Scientist: The target is the MmcQ protein from Pseudomonadota.

Target sequence: MDRQTLLDYVARRYLTVPEYPWRKHPDYAVLRHRGSGKWYAVLMDVSAAKLGLAGSANVPLANIKAAPDLVQLLRVQTGFLPAYHMNKTHWLSVRLDGSADAETVKALLDGSFALTQAV

Starting minibinder: RERERERERERERNEAEIIWKSGTAKILIYVLRVLRAESSSSSVSGSKKKEIKLLMKNLRRKLRKVKKEIAKIMEELKKLQ

Folding the sequences together gives this model.
Amino acid sequence: MDRQTLLDYVARRYLTVPEYPWRKHPDYAVLRHRGSGKWYAVLMDVSAAKLGLAGSANVPLANIKAAPDLVQLLRVQTGFLPAYHMNKTHWLSVRLDGSADAETVKALLDGSFALTQAV
Amino acid sequence: RERERERERERERNEAEIIWKSGTAKILIYVLRVLRAESSSSSVSGSKKKEIKLLMKNLRRKLRKVKKEIAKIMEELKKLQ
């Protein structure tokens, strides 16, 4: 899964238009519900060093909300990390460099959108 | 009119629940596939294989439960149509 594929998916499926609220990080995006404004994903670009990974390159990430037991299950799988800068119980980081299973990422996005849509 | 709004809210809650439970099922299936491949690897110790197989048993149980929950909610949606 990569960043553009993720953006295409949420645009087609949820009609999400990404928002860029951070001036110091112009490529960081918030994906939110149109009505409630609740966040269901955050896109960012984080140095490998800050993630405890080898190399000097930035890693494109998505933070996605998920049930705590799914977070625990996935955080040790290839392409997934403990949430960067967000609550590590309810959020999970996904690498957008092709390493994460695309169908799993789509399922996570669907779940996050549904969880944050609830009244 | 009040009953119609309440039925619509209940339908929406049920639809959202099906989506996130279906996502959970897909993720469980994916992780089970990864663990099955790992448990078959000759480079993995026997004690590690036993640990993986116990985890797989627990995840299969969770998958069966989630599938039953989805089916139950789908029947409830039929009643709301």

The structures and binding effects here are all predicted from modelled interfaces, with nothing measured.

What happens in the first round, with tyrosine in place of Trp20 in the binder's first helix?

Colleague: Predicted affinity rises. The tryptophan rests against the target's Leu115, and the tyrosine keeps that contact while also reaching the target's Gly111. Glycine has no side chain, so it leaves a shallow spot on a helix, and the smaller ring may settle there more easily. Tyr20 joins the running best.

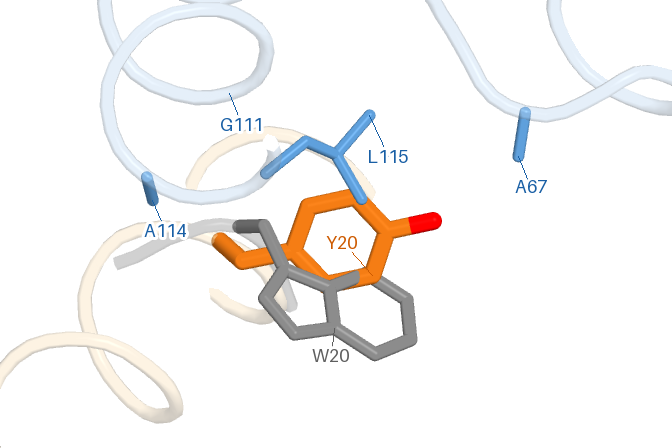
Tyrosine (orange, new) in place of Trp20 (gray, old), with target residues Ala67, Gly111, Ala114 and Leu115 in blue. Here and below, any dashes link polar atoms that lie close in one sampled model; the text counts only contacts that most of the models share.

Scientist: And glutamate in place of Val31, on the same helix?

Colleague: Computed binding goes down sharply. Valine touches the target's Leu73, whereas glutamate lies against the target's Gln77. Other contacts shift too: the binder's Tyr30 loses the target's Thr104, its Ala16 meets the target's Ala114, and its Tyr20 leans on the target's Ala67 and hydrogen-bonds to that backbone. A charge beside a leucine-rich surface probably costs more than those gains repay. Val31 stays.

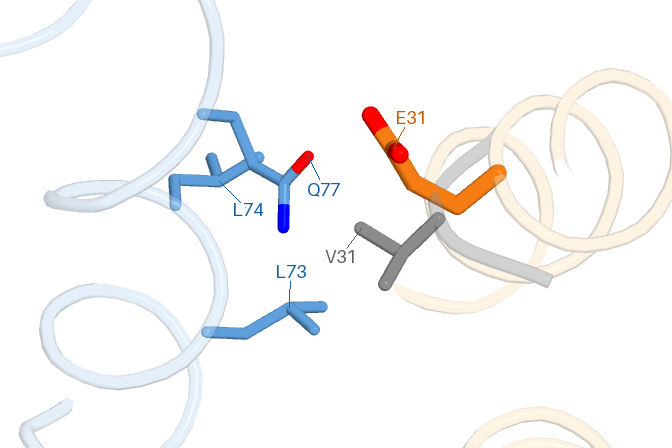
Glutamate in place of Val31, with the target's Leu73, Leu74 and Gln77.

Scientist: What about alanine in place of Gly23?

Colleague: That makes a far better predicted binder. Glycine, in the first helix, only grazes the target's Ala107, while alanine sits firmly against it. The added methyl group probably fills a small gap, and alanine also favors a helix more than glycine does. Elsewhere, the binder's Tyr30 picks up the target's Leu74 and its Val31 lets go of the target's Leu73, so that valine contact seems dispensable. Ala23 is carried forward.

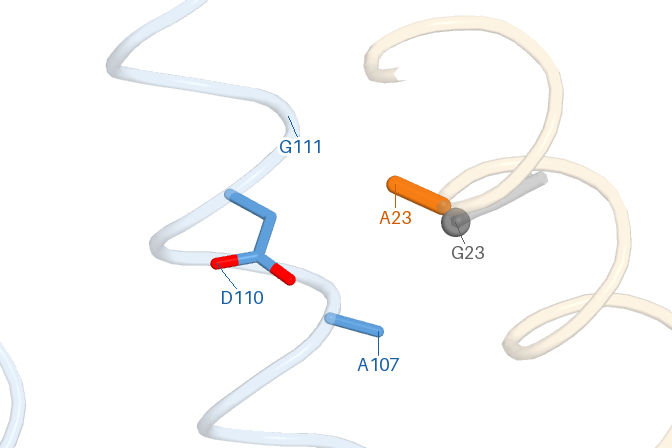
Alanine in place of Gly23, with the target's Ala107, Asp110 and Gly111.

Scientist: How does tyrosine in place of Ile19 fare?

Colleague: It is expected to hurt. From the first helix, isoleucine covers the target's Asp110 and Ala114. Tyrosine leaves Ala114 and instead touches and hydrogen-bonds to the target's Arg13, Tyr14 and Asp110, while the binder's Ala23 also reaches Asp110. More hydrogen bonds need not help, since polar groups give up water to form them, and the lost nonpolar fit at Ala114 may matter more. The running best keeps Ile19.

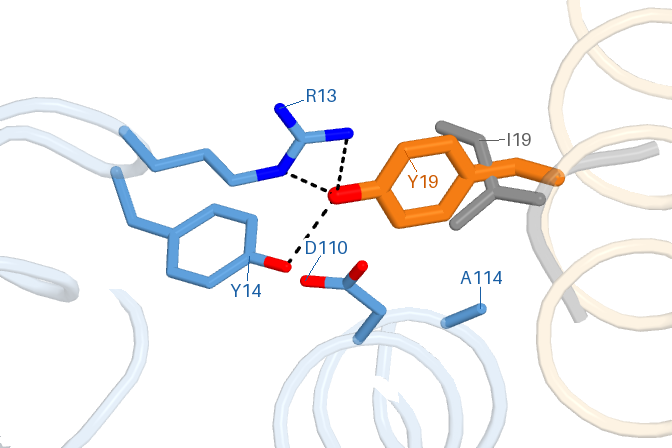
Tyrosine in place of Ile19, with the target's Arg13, Tyr14, Asp110 and Ala114.

Scientist: What does phenylalanine in place of Tyr30 do?

Colleague: Predicted affinity is about the same. Both rings reach from the first helix to the target's Leu74, Asp101 and Thr104, and phenylalanine adds the target's Gln77 and Phe80 without a clear benefit. The hydroxyl appears to matter little. Tyr30 remains.

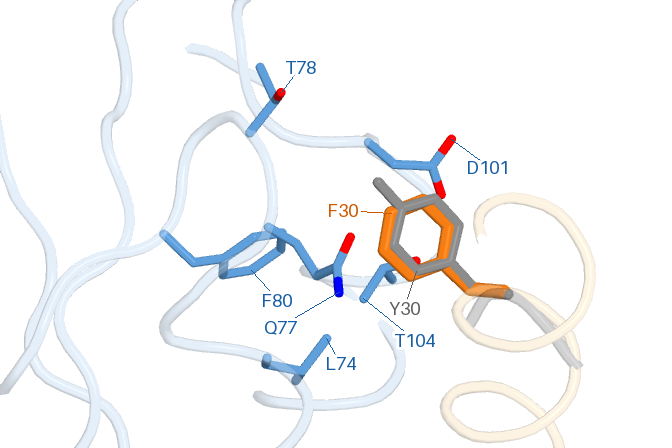
Phenylalanine in place of Tyr30, with the target's Leu74, Gln77, Thr78, Phe80, Asp101 and Thr104.

Scientist: In the binder's second helix, what comes of arginine in place of Glu75?

Colleague: Computed binding holds level. Neither side chain makes a lasting contact with the target, which probably explains why even a reversal of charge goes unnoticed. The mutation is not kept.

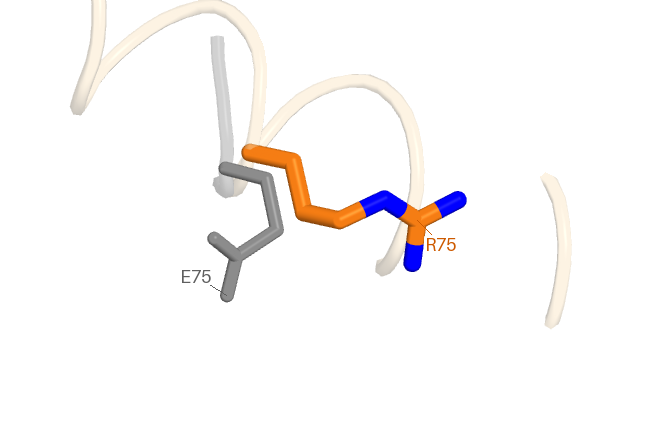
Arginine in place of Glu75, with no target residue near enough to show.

Scientist: And alanine in place of Glu12, early in the first helix?

Colleague: By the model, the design is about as likely to bind as before. Neither residue engages the target consistently, so the acidic group seems to contribute little. Glu12 stays.

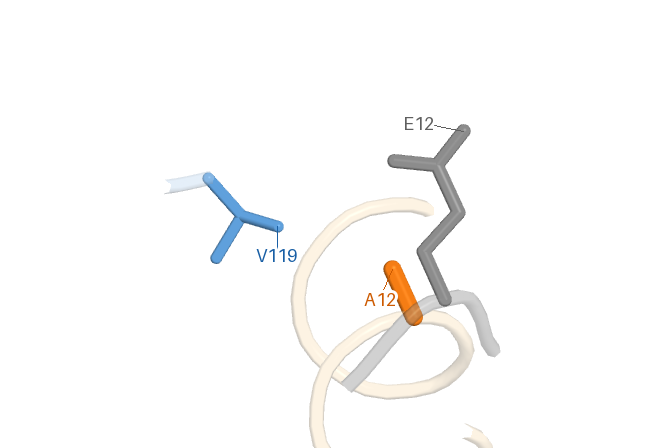
Alanine in place of Glu12, with the target's Val119.

Scientist: What about isoleucine in place of Leu32?

Colleague: It is expected to make little difference. This first-helix position stays clear of the target with either residue, and the two have the same size and similar chemistry. The running best is unchanged.

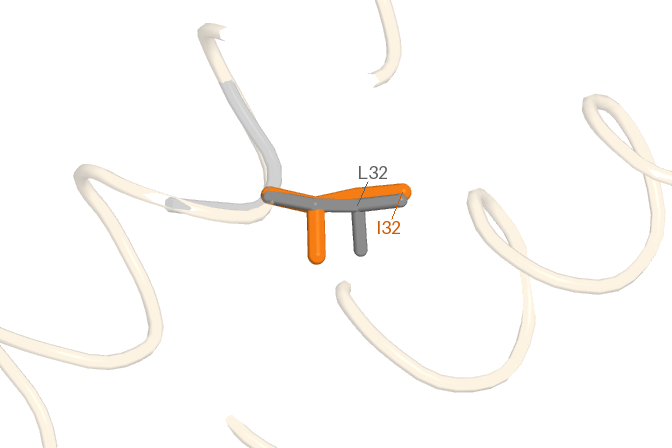
Isoleucine in place of Leu32, with no target residue within drawing distance.

Scientist: How about aspartate in place of Gln81, at the binder's C-terminus?

Colleague: Predicted affinity hardly moves. The residue lies just past the second helix, and neither version holds on to the target, so the added charge has no apparent partner there. Gln81 is retained.

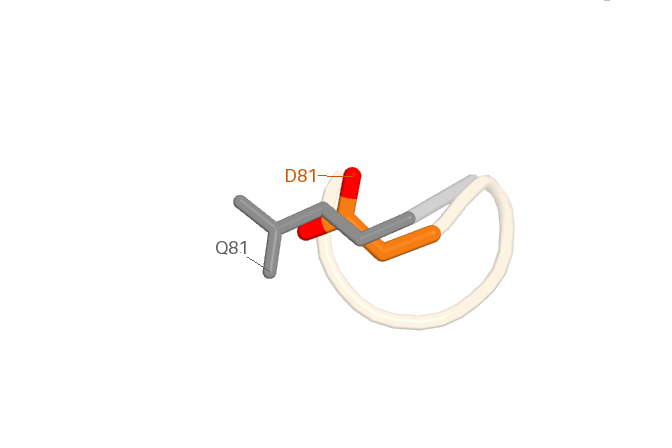
Aspartate in place of Gln81, with no target residue close by.

Scientist: What does the round with tryptophan in place of Ile27 give?

Colleague: A far poorer predicted binder. Isoleucine projects from the first helix into a hydrophobic patch formed by the target's Leu70, Leu74, Ala107 and Leu108. With tryptophan, the model finds no reliable way to place the binder, so there are no new contacts to interpret. The bulky double ring plausibly cannot fit where isoleucine does. Ile27 stays.

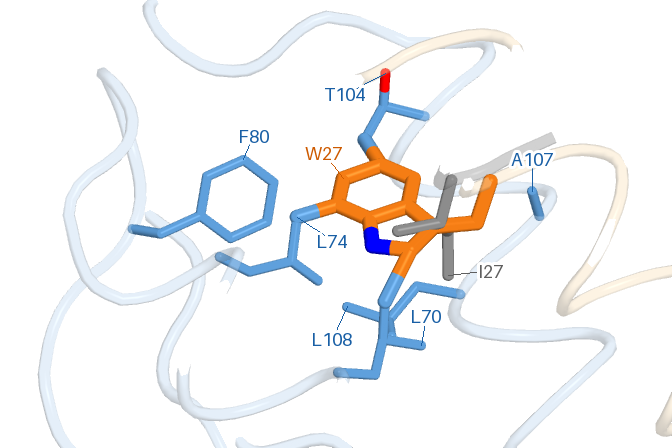
Tryptophan in place of Ile27, with the target's Leu70, Leu74, Phe80, Thr104, Ala107 and Leu108.

Scientist: And valine in place of Ala16?

Colleague: Computed binding goes up. Alanine, in the first helix, just brushes the target's Ala114 and Gln117, and valine presses against both. Other contacts appear as well: the binder's Arg13 with the target's Val119, its Tyr20 with the target's Ala114, and its Ala23 with the target's Asp110. The larger nonpolar group probably closes a gap and seats this stretch of helix more snugly. Val16 enters the running best.

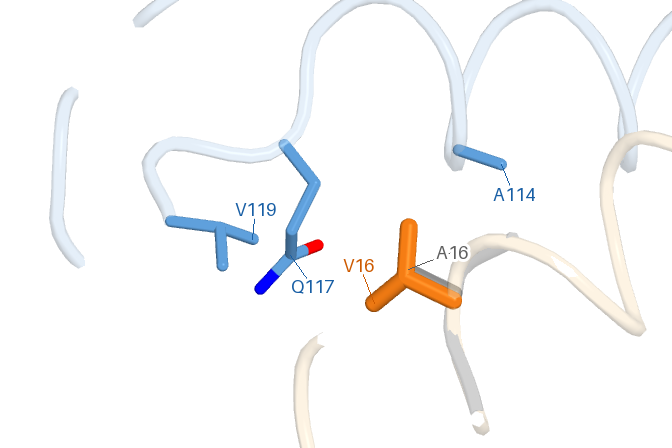
Valine in place of Ala16, with the target's Ala114, Gln117 and Val119.

Scientist: What happens with glutamine in place of Ile27?

Colleague: Predicted affinity falls, and the binder docks differently. Of isoleucine's hydrophobic contacts, only the one with the target's Leu70 survives. Glutamine also touches the target's Ala66 and Gly111, and hydrogen-bonds to the target backbone at Lys65, Ala67 and Leu108. Those bonds belong to another pose and do not seem to replace the buried hydrocarbon. Together with the tryptophan result, this suggests the position needs both moderate size and nonpolar character. Ile27 is kept.

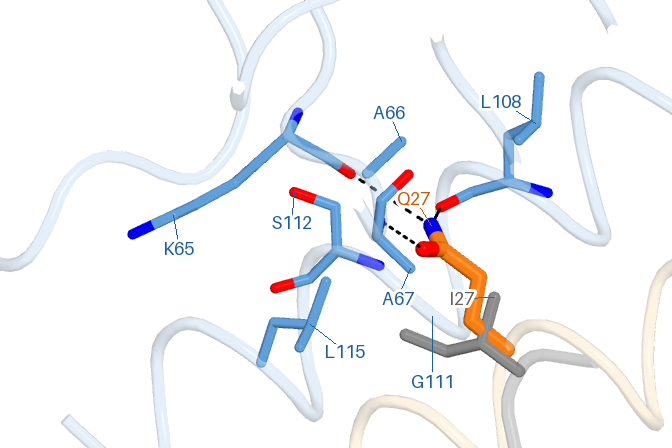
Glutamine in place of Ile27, with the old binder overlaid on the new pose and the target's Lys65, Ala66, Ala67, Leu108, Gly111, Ser112 and Leu115.

Scientist: With Val16 present, how does phenylalanine in place of Tyr30 do?

Colleague: Computed binding is again essentially unchanged. As before, phenylalanine keeps the target's Leu74, Asp101 and Thor104 contacts and adds its Gln77 and Phe80. Either ring seems to serve, and Tyr30 stays.

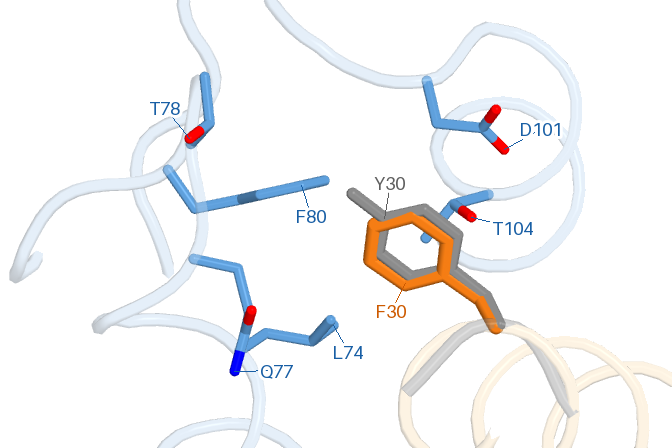
Phenylalanine in place of Tyr30, shown with the target's Leu74, Gln77, Thr78, Phe80, Asp101 and Thr104.

Scientist: And threonine in place of Val66?

Colleague: It is expected neither to help nor to hurt. Threonine is a polar residue of similar shape, and neither one reaches the target steadily from this part of the second helix. Val66 remains.

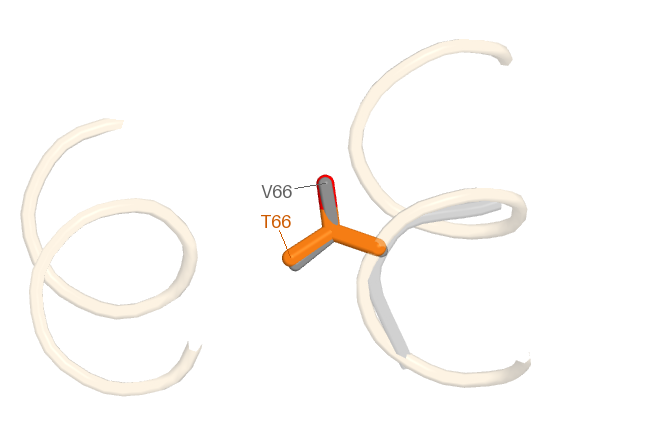
Threonine in place of Val66, with no target residue near enough to draw.

Scientist: What about isoleucine in place of Val34?

Colleague: The result is a comparable predicted binder. Valine, in the first helix, skims the target's Gln77, and the longer isoleucine makes fuller contact. Extra hydrocarbon against a polar loop residue at the rim probably earns little. The mutation is left out.

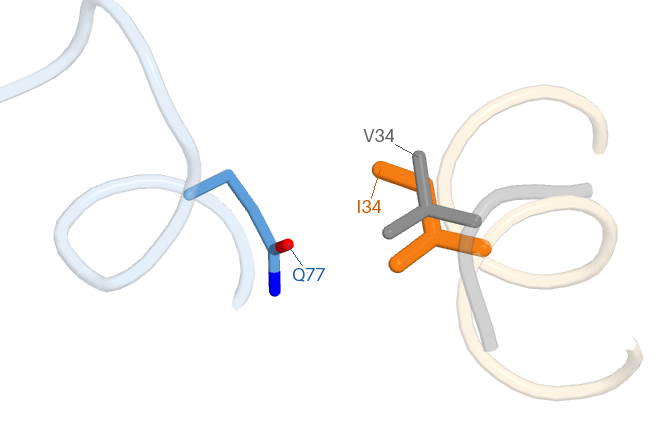
Isoleucine in place of Val34, with the target's Gln77.

Scientist: What does serine in place of Lys62 do?

Colleague: Predicted affinity stays about level. Lysine reaches from the second helix to form a salt bridge with the target's Asp69, and the short serine has no steady contact. Salt bridges exposed to water often add little, which may be the case here. Lys62 is retained.

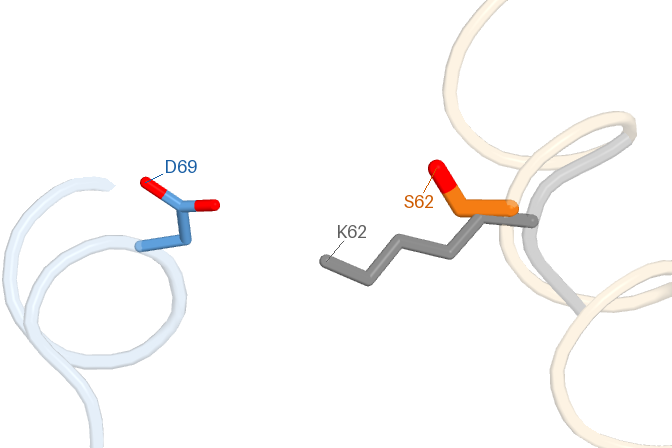
Serine in place of Lys62, with the target's Asp69.

Scientist: Which design comes out best overall?

Colleague: The one combining tyrosine in place of Trp20, alanine in place of Gly23 and valine in place of Ala16. It is a far better predicted binder than the starting design, and its interface is modelled with confidence.

Final sequence: RERERERERERERNEVEIIYKSATAKILIYVLRVLRAESSSSSVSGSKKKEIKLLMKNLRRKLRKVKKEIAKIMEELKKLQ

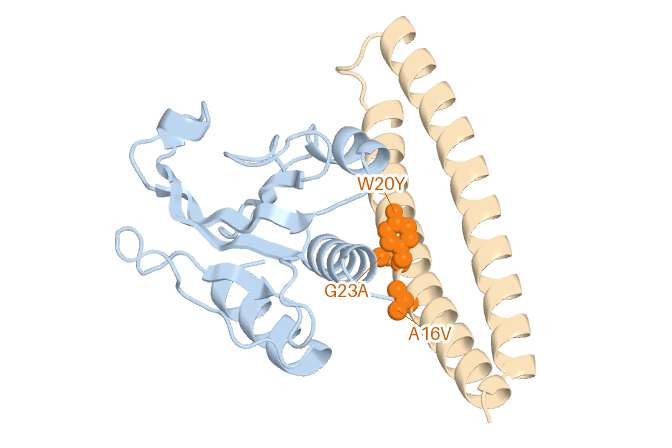
The final complex, with the target in pale blue, the binder in pale orange and the side chains that differ from the start as orange spheres.

Scientist: So what does this target want from a binder?

Colleague: The predictions favor a closely fitted, mostly nonpolar face on the binder's first helix. At its center, Ile27 supplies a medium-sized hydrophobic group for the target's Leu70, Leu74, Ala107 and Leu108, and Ala23 puts a methyl against the target's Ala107. Val16 and Ile19 provide branched hydrocarbon around the target's Ala114, while Tyr20 suits the target's Gly111 and Leu115 better than tryptophan does. Binder position 30 takes either tyrosine or phenylalanine.

The binder's Arg13, Thr24, Lys26 and Leu59 also touch the target, but their preferences are untested. Its Lys62 salt bridge looks optional, and the mutations away from the interface leave computed binding about the same. The predictions argue against tryptophan or glutamine at binder position 27, glutamate at 31, glycine at 23 and tyrosine at 19, and more broadly against trading a snug nonpolar fit for extra hydrogen bonds.